Researcher: The target is a tetratricopeptide repeat protein from Pseudomonadota, possibly a single domain of it: MALSRLQLDRGDANGAIETLQGSAAGAQNSPDYLAFYAALLQRQSRHREAAEQYQAALRLAPQSGVWLMGMGISLQALGRNGEAQEAFRRARASNSLSAELQAFVDQRLRQLQ

The starting minibinder is: MSEKIRKTFLNDPDFKEAVELVKEGGVESMIKAFSILVKIARKNFPEGSKEYKRIIDLLPYPDLFVKEILAAQ

Modeller: All structures and binding effects here are computed predictions, with no experiment behind them.

Researcher: The binder's Pro62, in helix 5, rests against target Phe36. What does Pro62→Leu do?

Modeller: Predicted binding is sharply reduced, and no reliable bound arrangement emerges. Leucine is also hydrophobic, so proline's compact shape or rigid backbone is probably what matters.

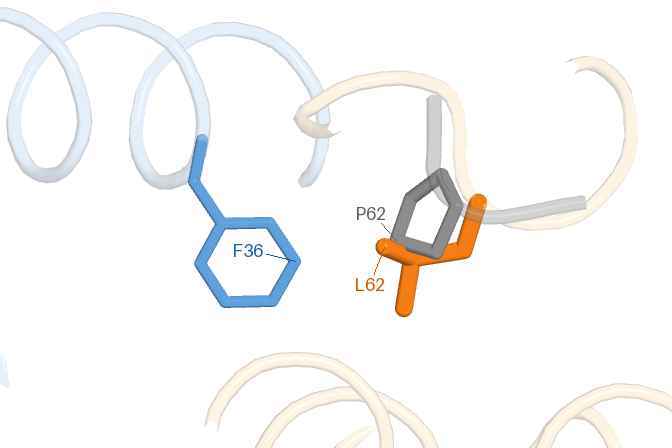
Pro62→Leu beside target Phe36, with the old side chain in gray, the new one in orange and target residues in blue. Each close-up shows one of several predicted models, with close polar atoms joined by dashes; some don't hold up in repeat predictions, and the text doesn't count them.

Researcher: Binder Asp57, in helix 4, touches target Ser64 and Val66 and hydrogen-bonds to Gly65, Val66, Trp67 and Ser96. What about Asp57→Glu?

Modeller: That is expected to hurt. Glutamate keeps those contacts, and binder Arg54 gains a bond to the target's Ser96 backbone. However, binder Ile56 loses its backbone bond to target Trp67, and binder Leu58 leaves target Val66. The longer side chain may displace its neighbours.

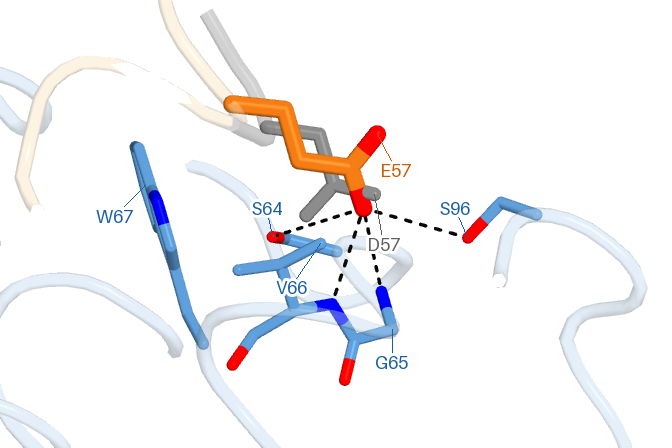
Asp57→Glu with target Ser64, Gly65, Val66, Trp67 and Ser96.

Researcher: And Val27→Thr, in the binder's helix 3? The valine lies against target Ala13, Ala16 and Leu40.

Modeller: Predicted binding is improved, making this the best design so far. Threonine keeps the Ala13 and Leu40 contacts, and binder Arg42 gains a hydrogen bond to target Ser30. A similar branched shape with a hydroxyl may suit this spot, though the contacts don't fully explain the gain.

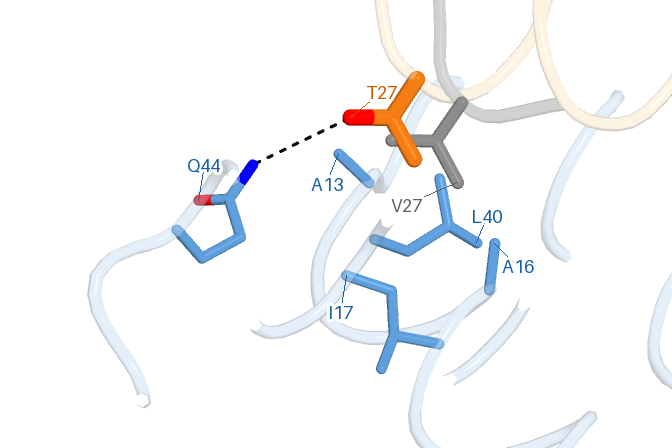
Val27→Thr near target Ala13, Ala16 and Leu40.

Researcher: With Thr27 carried forward, how does Phe34→Leu fare? This helix 3 phenylalanine of the binder meets target Phe36.

Modeller: It is predicted to destabilize the complex severely, leaving the binder's placement uncertain. Leucine probably cannot replace a broad aromatic face against the target's ring.

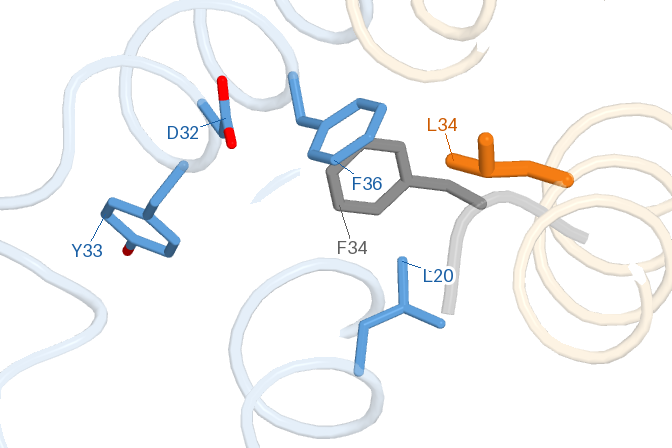
Phe34→Leu near target Asp32, Tyr33 and Phe36.

Researcher: What about Pro62→Ala, a smaller side chain where the binder's proline touches target Phe36?

Modeller: This design is expected to be a much weaker binder. Alanine makes no lasting contact, and despite some new contacts elsewhere, binder Arg42 loses its links to target Ser30 and Asp32, while binder Ile31 leaves target Leu20. The proline ring seems to help seat the wider interface.

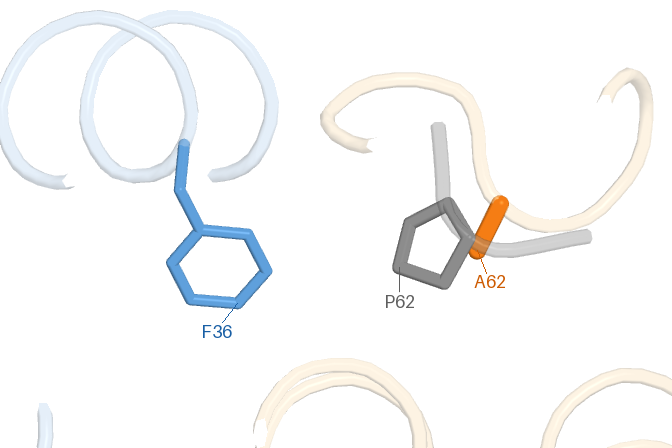
Pro62→Ala beside target Phe36.

Researcher: Binder Glu28, in helix 3, has no consistent contact with the target. Does Glu28→Gln matter?

Modeller: Predicted binding is essentially unchanged, so Glu28 stays. Glutamine does reach target Leu8, but neither that contact nor the lost charge appears to count for much.

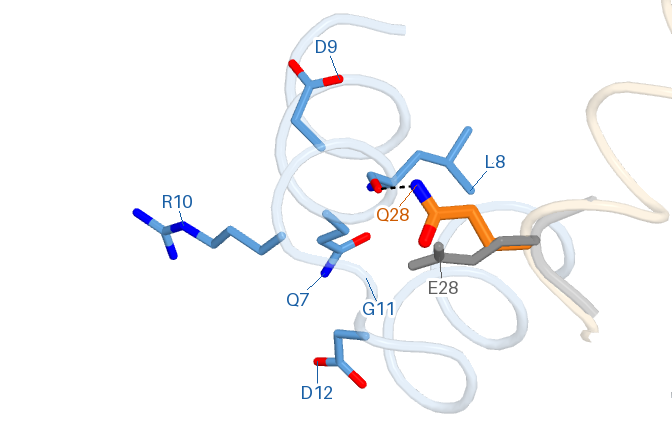
Glu28→Gln near target Leu8 and Asp9.

Researcher: Binder Ile31, also in helix 3, nestles against target Ala16, Leu20, Phe36 and Leu40. What happens with Ile31→Leu?

Modeller: The replacement is expected to hurt badly, and no dependable pose is found. The two residues are equal in size, which suggests that this hydrophobic patch is sensitive to where the side chain branches.

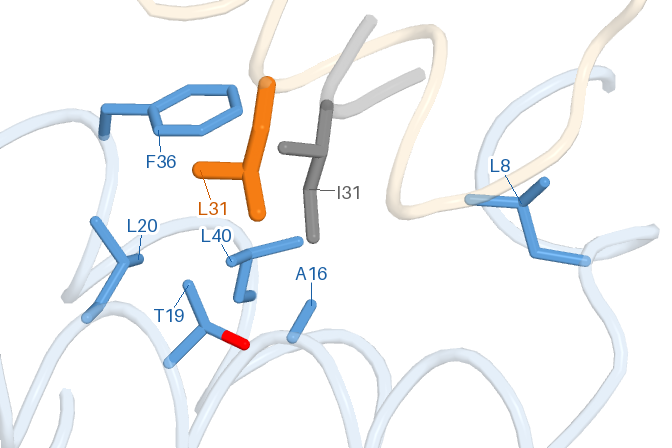
Ile31→Leu among target Ala16, Leu20, Phe36 and Leu40.

Researcher: In the binder's helix 4, Ile56 leans on target Asp32 and Trp67 and makes a backbone hydrogen bond to Trp67. How about Ile56→Lys?

Modeller: Predicted binding is reduced. Lysine only grazes target Asp32, Ala61 and Trp67, and binder Asp57 loses its bonds to target Gly65, Val66 and Ser96. A positive charge near Asp32 apparently cannot make up for firm hydrophobic packing on the tryptophan.

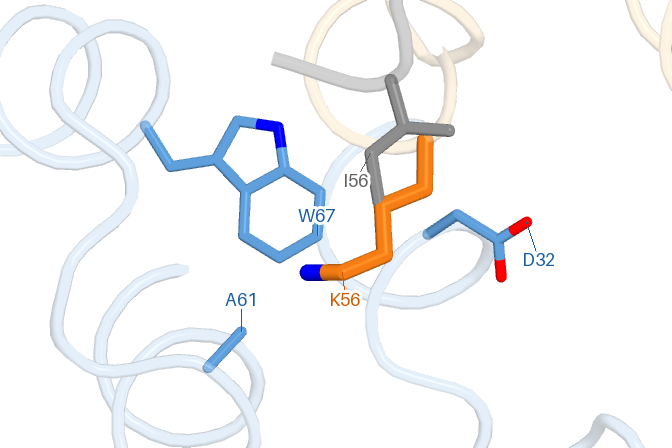
Ile56→Lys with target Asp32, Ala61 and Trp67.

Researcher: And Ile56→Gly, removing the binder side chain that sits on target Asp32 and Trp67?

Modeller: That is predicted to destabilize the complex greatly. Glycine hardly reaches either residue, binder Asp57 loses its bonds to the target's Gly65 and Val66 backbone, and binder Tyr61 loses its bond to target Gln42. Isoleucine likely holds this stretch in position, and glycine may also loosen the helix.

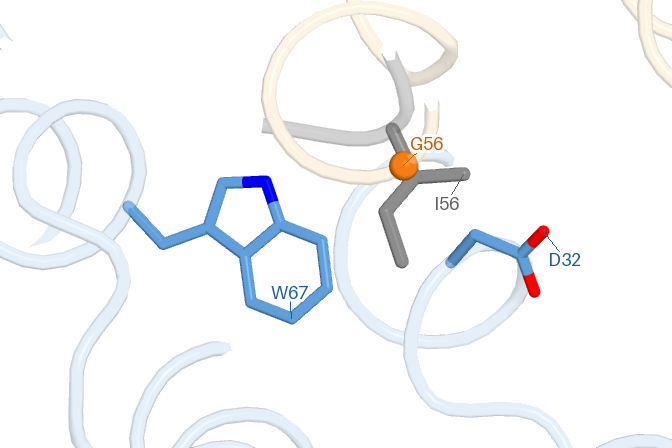
Ile56→Gly with target Asp32 and Trp67.

Researcher: What does Pro62→Asp do to the binder's contact with target Phe36?

Modeller: The design is expected to be a far weaker binder, with no trustworthy docking position. A carboxylate is a poor partner for an aromatic face, and the leucine and alanine results also point to a need for proline itself.

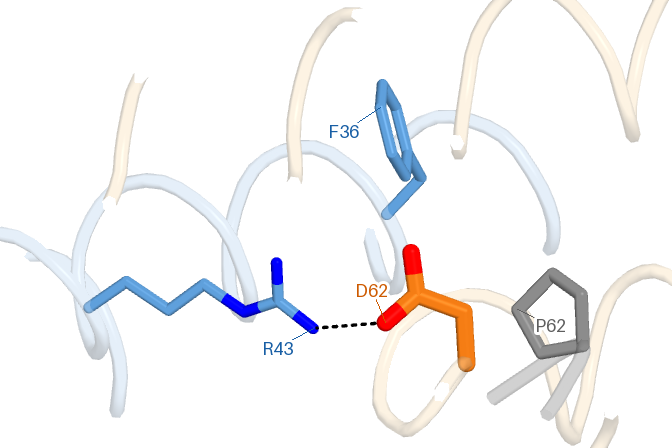
Pro62→Asp near target Phe36 and Arg43.

Researcher: Consider Ile31→Tyr, where the binder's isoleucine contacts target Ala16, Leu20, Phe36 and Leu40.

Modeller: It is expected to hurt. Tyrosine keeps Leu20 and Phe36 and reaches target Leu8, but gives up Ala16 and Leu40. Binder Glu28 ends up near the like-charged target Asp9, and binder Arg42 loses its bond to target Ser30. The ring seems to fit only by sitting differently on the patch.

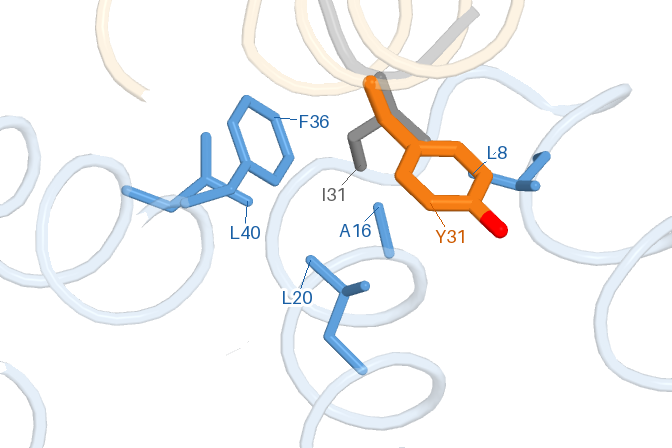
Ile31→Tyr with target Leu8, Ala16, Leu20, Phe36 and Leu40.

Researcher: And Ile31→Trp in the binder, facing those same target residues?

Modeller: Predicted binding is greatly reduced, and the complex has no well-defined arrangement. The double ring is probably too bulky for a site that suits isoleucine's shape.

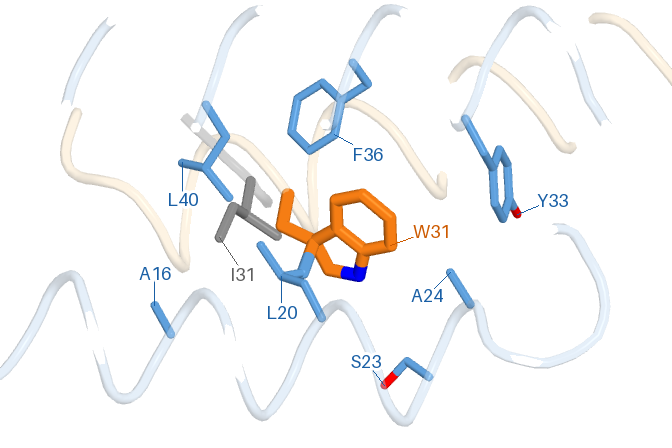
Ile31→Trp near target Ala16, Leu20, Phe36 and Leu40.

Researcher: In the best design so far, binder Thr27 touches target Ala13 and Leu40. What about Thr27→Ser?

Modeller: This is expected to be a weaker binder. Serine loses both contacts and merely brushes target Gln44. It has the hydroxyl but lacks the methyl group, so threonine's advantage likely depends on retaining some nonpolar packing.

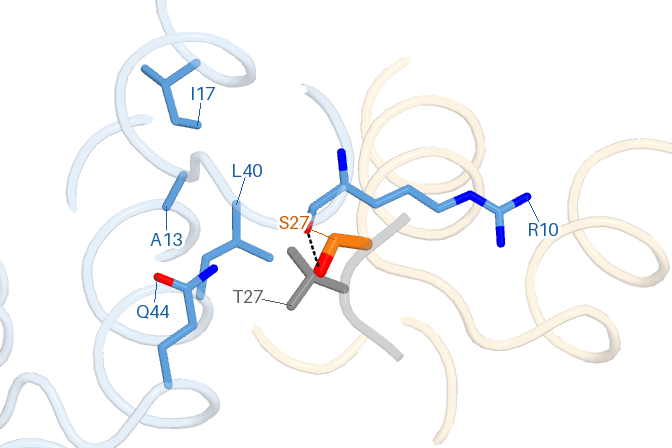
Thr27→Ser near target Ala13, Leu40 and Gln44.

Researcher: Binder Tyr61, in the loop before helix 5, lies on target Ala39 and Val66 and hydrogen-bonds to Gln42 and Tyr54. How does Tyr61→Glu fare?

Modeller: The replacement is predicted to destabilize the complex strongly. Glutamate makes only glancing contact with target Ala39 and Tyr54, and both hydrogen bonds disappear. The site appears to need a ring that covers nonpolar surface while presenting a hydroxyl to polar partners.

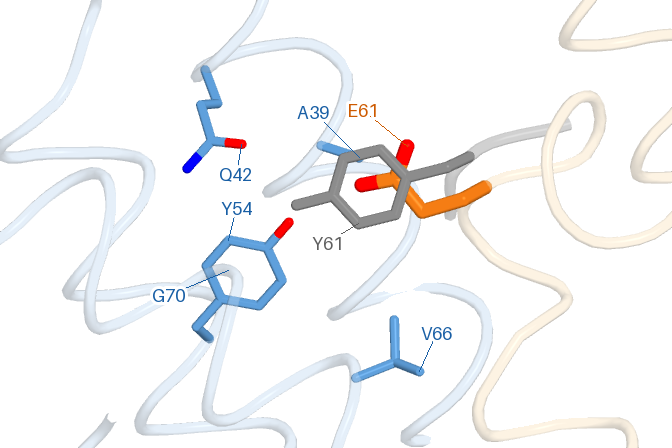
Tyr61→Glu with target Ala39, Gln42, Tyr54 and Val66.

Researcher: What about Phe34→Trp, where the binder's ring meets target Phe36?

Modeller: That is expected to help, and it becomes the best design so far. Tryptophan keeps the Phe36 contact and adds target Tyr33. Its larger face probably covers this aromatic pair more fully, consistent with the poor prediction for the smaller leucine.

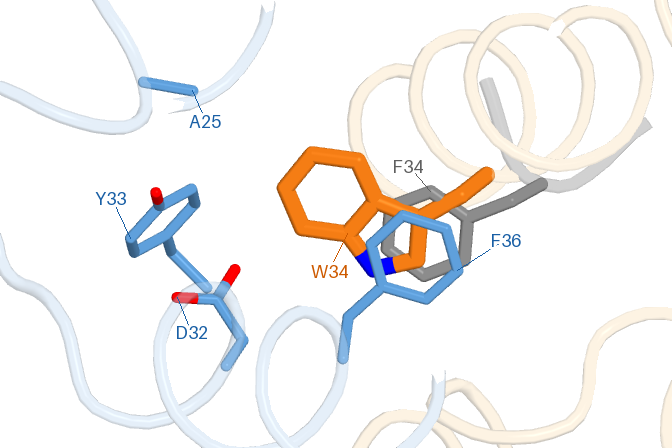
Phe34→Trp with target Tyr33 and Phe36.

Researcher: With Thr27 and Trp34 in place, what does Tyr61→Arg do? The binder's tyrosine engages target Ala39, Val66, Gln42 and Tyr54.

Modeller: Predicted binding is reduced. Arginine forms no persistent contact with the target. Although long and able to donate hydrogen bonds, it seems, like glutamate, unable to reproduce tyrosine's combination of ring and hydroxyl.

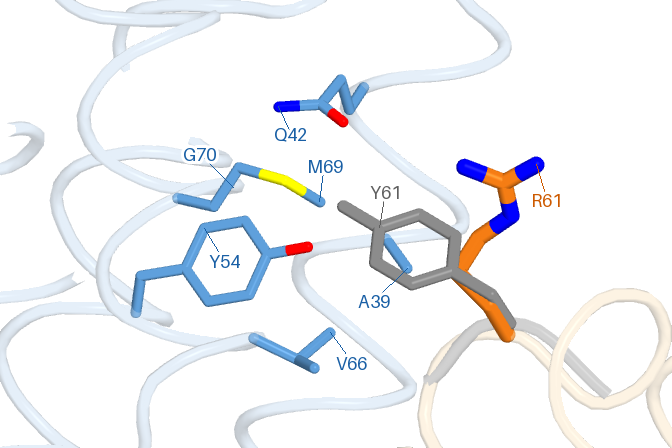
Tyr61→Arg near target Ala39, Gln42, Tyr54 and Val66.

Researcher: And Ile31→Asp, putting a charge where the binder touches target Ala16, Leu20, Phe36 and Leu40?

Modeller: It is expected to hurt severely. The binder shifts, and the aspartate forms a salt bridge with target Arg43. Binder Trp34 moves off target Tyr33 and reaches Leu8 and Leu40, binder Thr27 leaves target Ala13, and binder Arg42 loses its salt bridge to target Asp32. The hydrophobic patch probably rejects the charge, and the new pairing does not compensate.

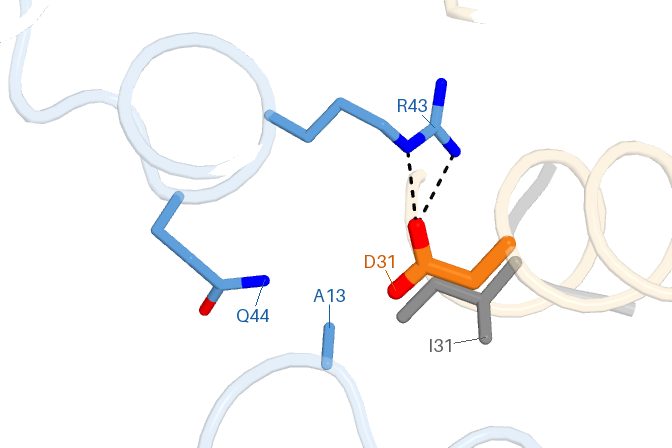
Ile31→Asp, with the old binder laid onto the new pose, near target Ala13, Arg43 and Gln44.

Researcher: Which design is best overall?

Modeller: The one combining Val27→Thr and Phe34→Trp. It has a confidently modelled interface and is expected to be a much stronger binder than the starting design. Its sequence is: MSEKIRKTFLNDPDFKEAVELVKEGGTESMIKAWSILVKIARKNFPEGSKEYKRIIDLLPYPDLFVKEILAAQ

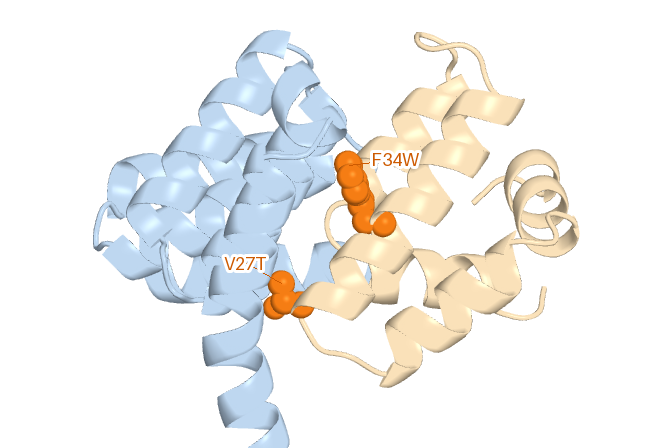
The whole final complex, with the target in pale blue, the binder in pale orange and the side chains that differ from the start as orange spheres.

Researcher: What does this target want from a binder?

Modeller: The predictions favor closely fitted hydrophobic packing around target Phe36. On the binder, that means isoleucine at 31, a large aromatic at 34, preferably tryptophan, and proline at 62. Nearby, position 27 does best with a small branched residue, threonine, against target Ala13.

They also favor binder Ile56 on target Trp67, the short Asp57 bonding to the target's backbone from Gly65 to Trp67, and Tyr61 joining ring packing with hydrogen bonds to target Gln42 and Tyr54. Binder Arg42 pairs with target Asp32 and Ser30, though its contribution is not tested alone, and position 28 accepts either glutamate or glutamine.

The changes to avoid, by these predictions, are charges at binder positions 31, 56, 61 and 62, smaller side chains at 27, 34 and 56, and bulky rings at 31. Even close substitutes, such as leucine for Ile31 or glutamate for Asp57, are expected to weaken binding.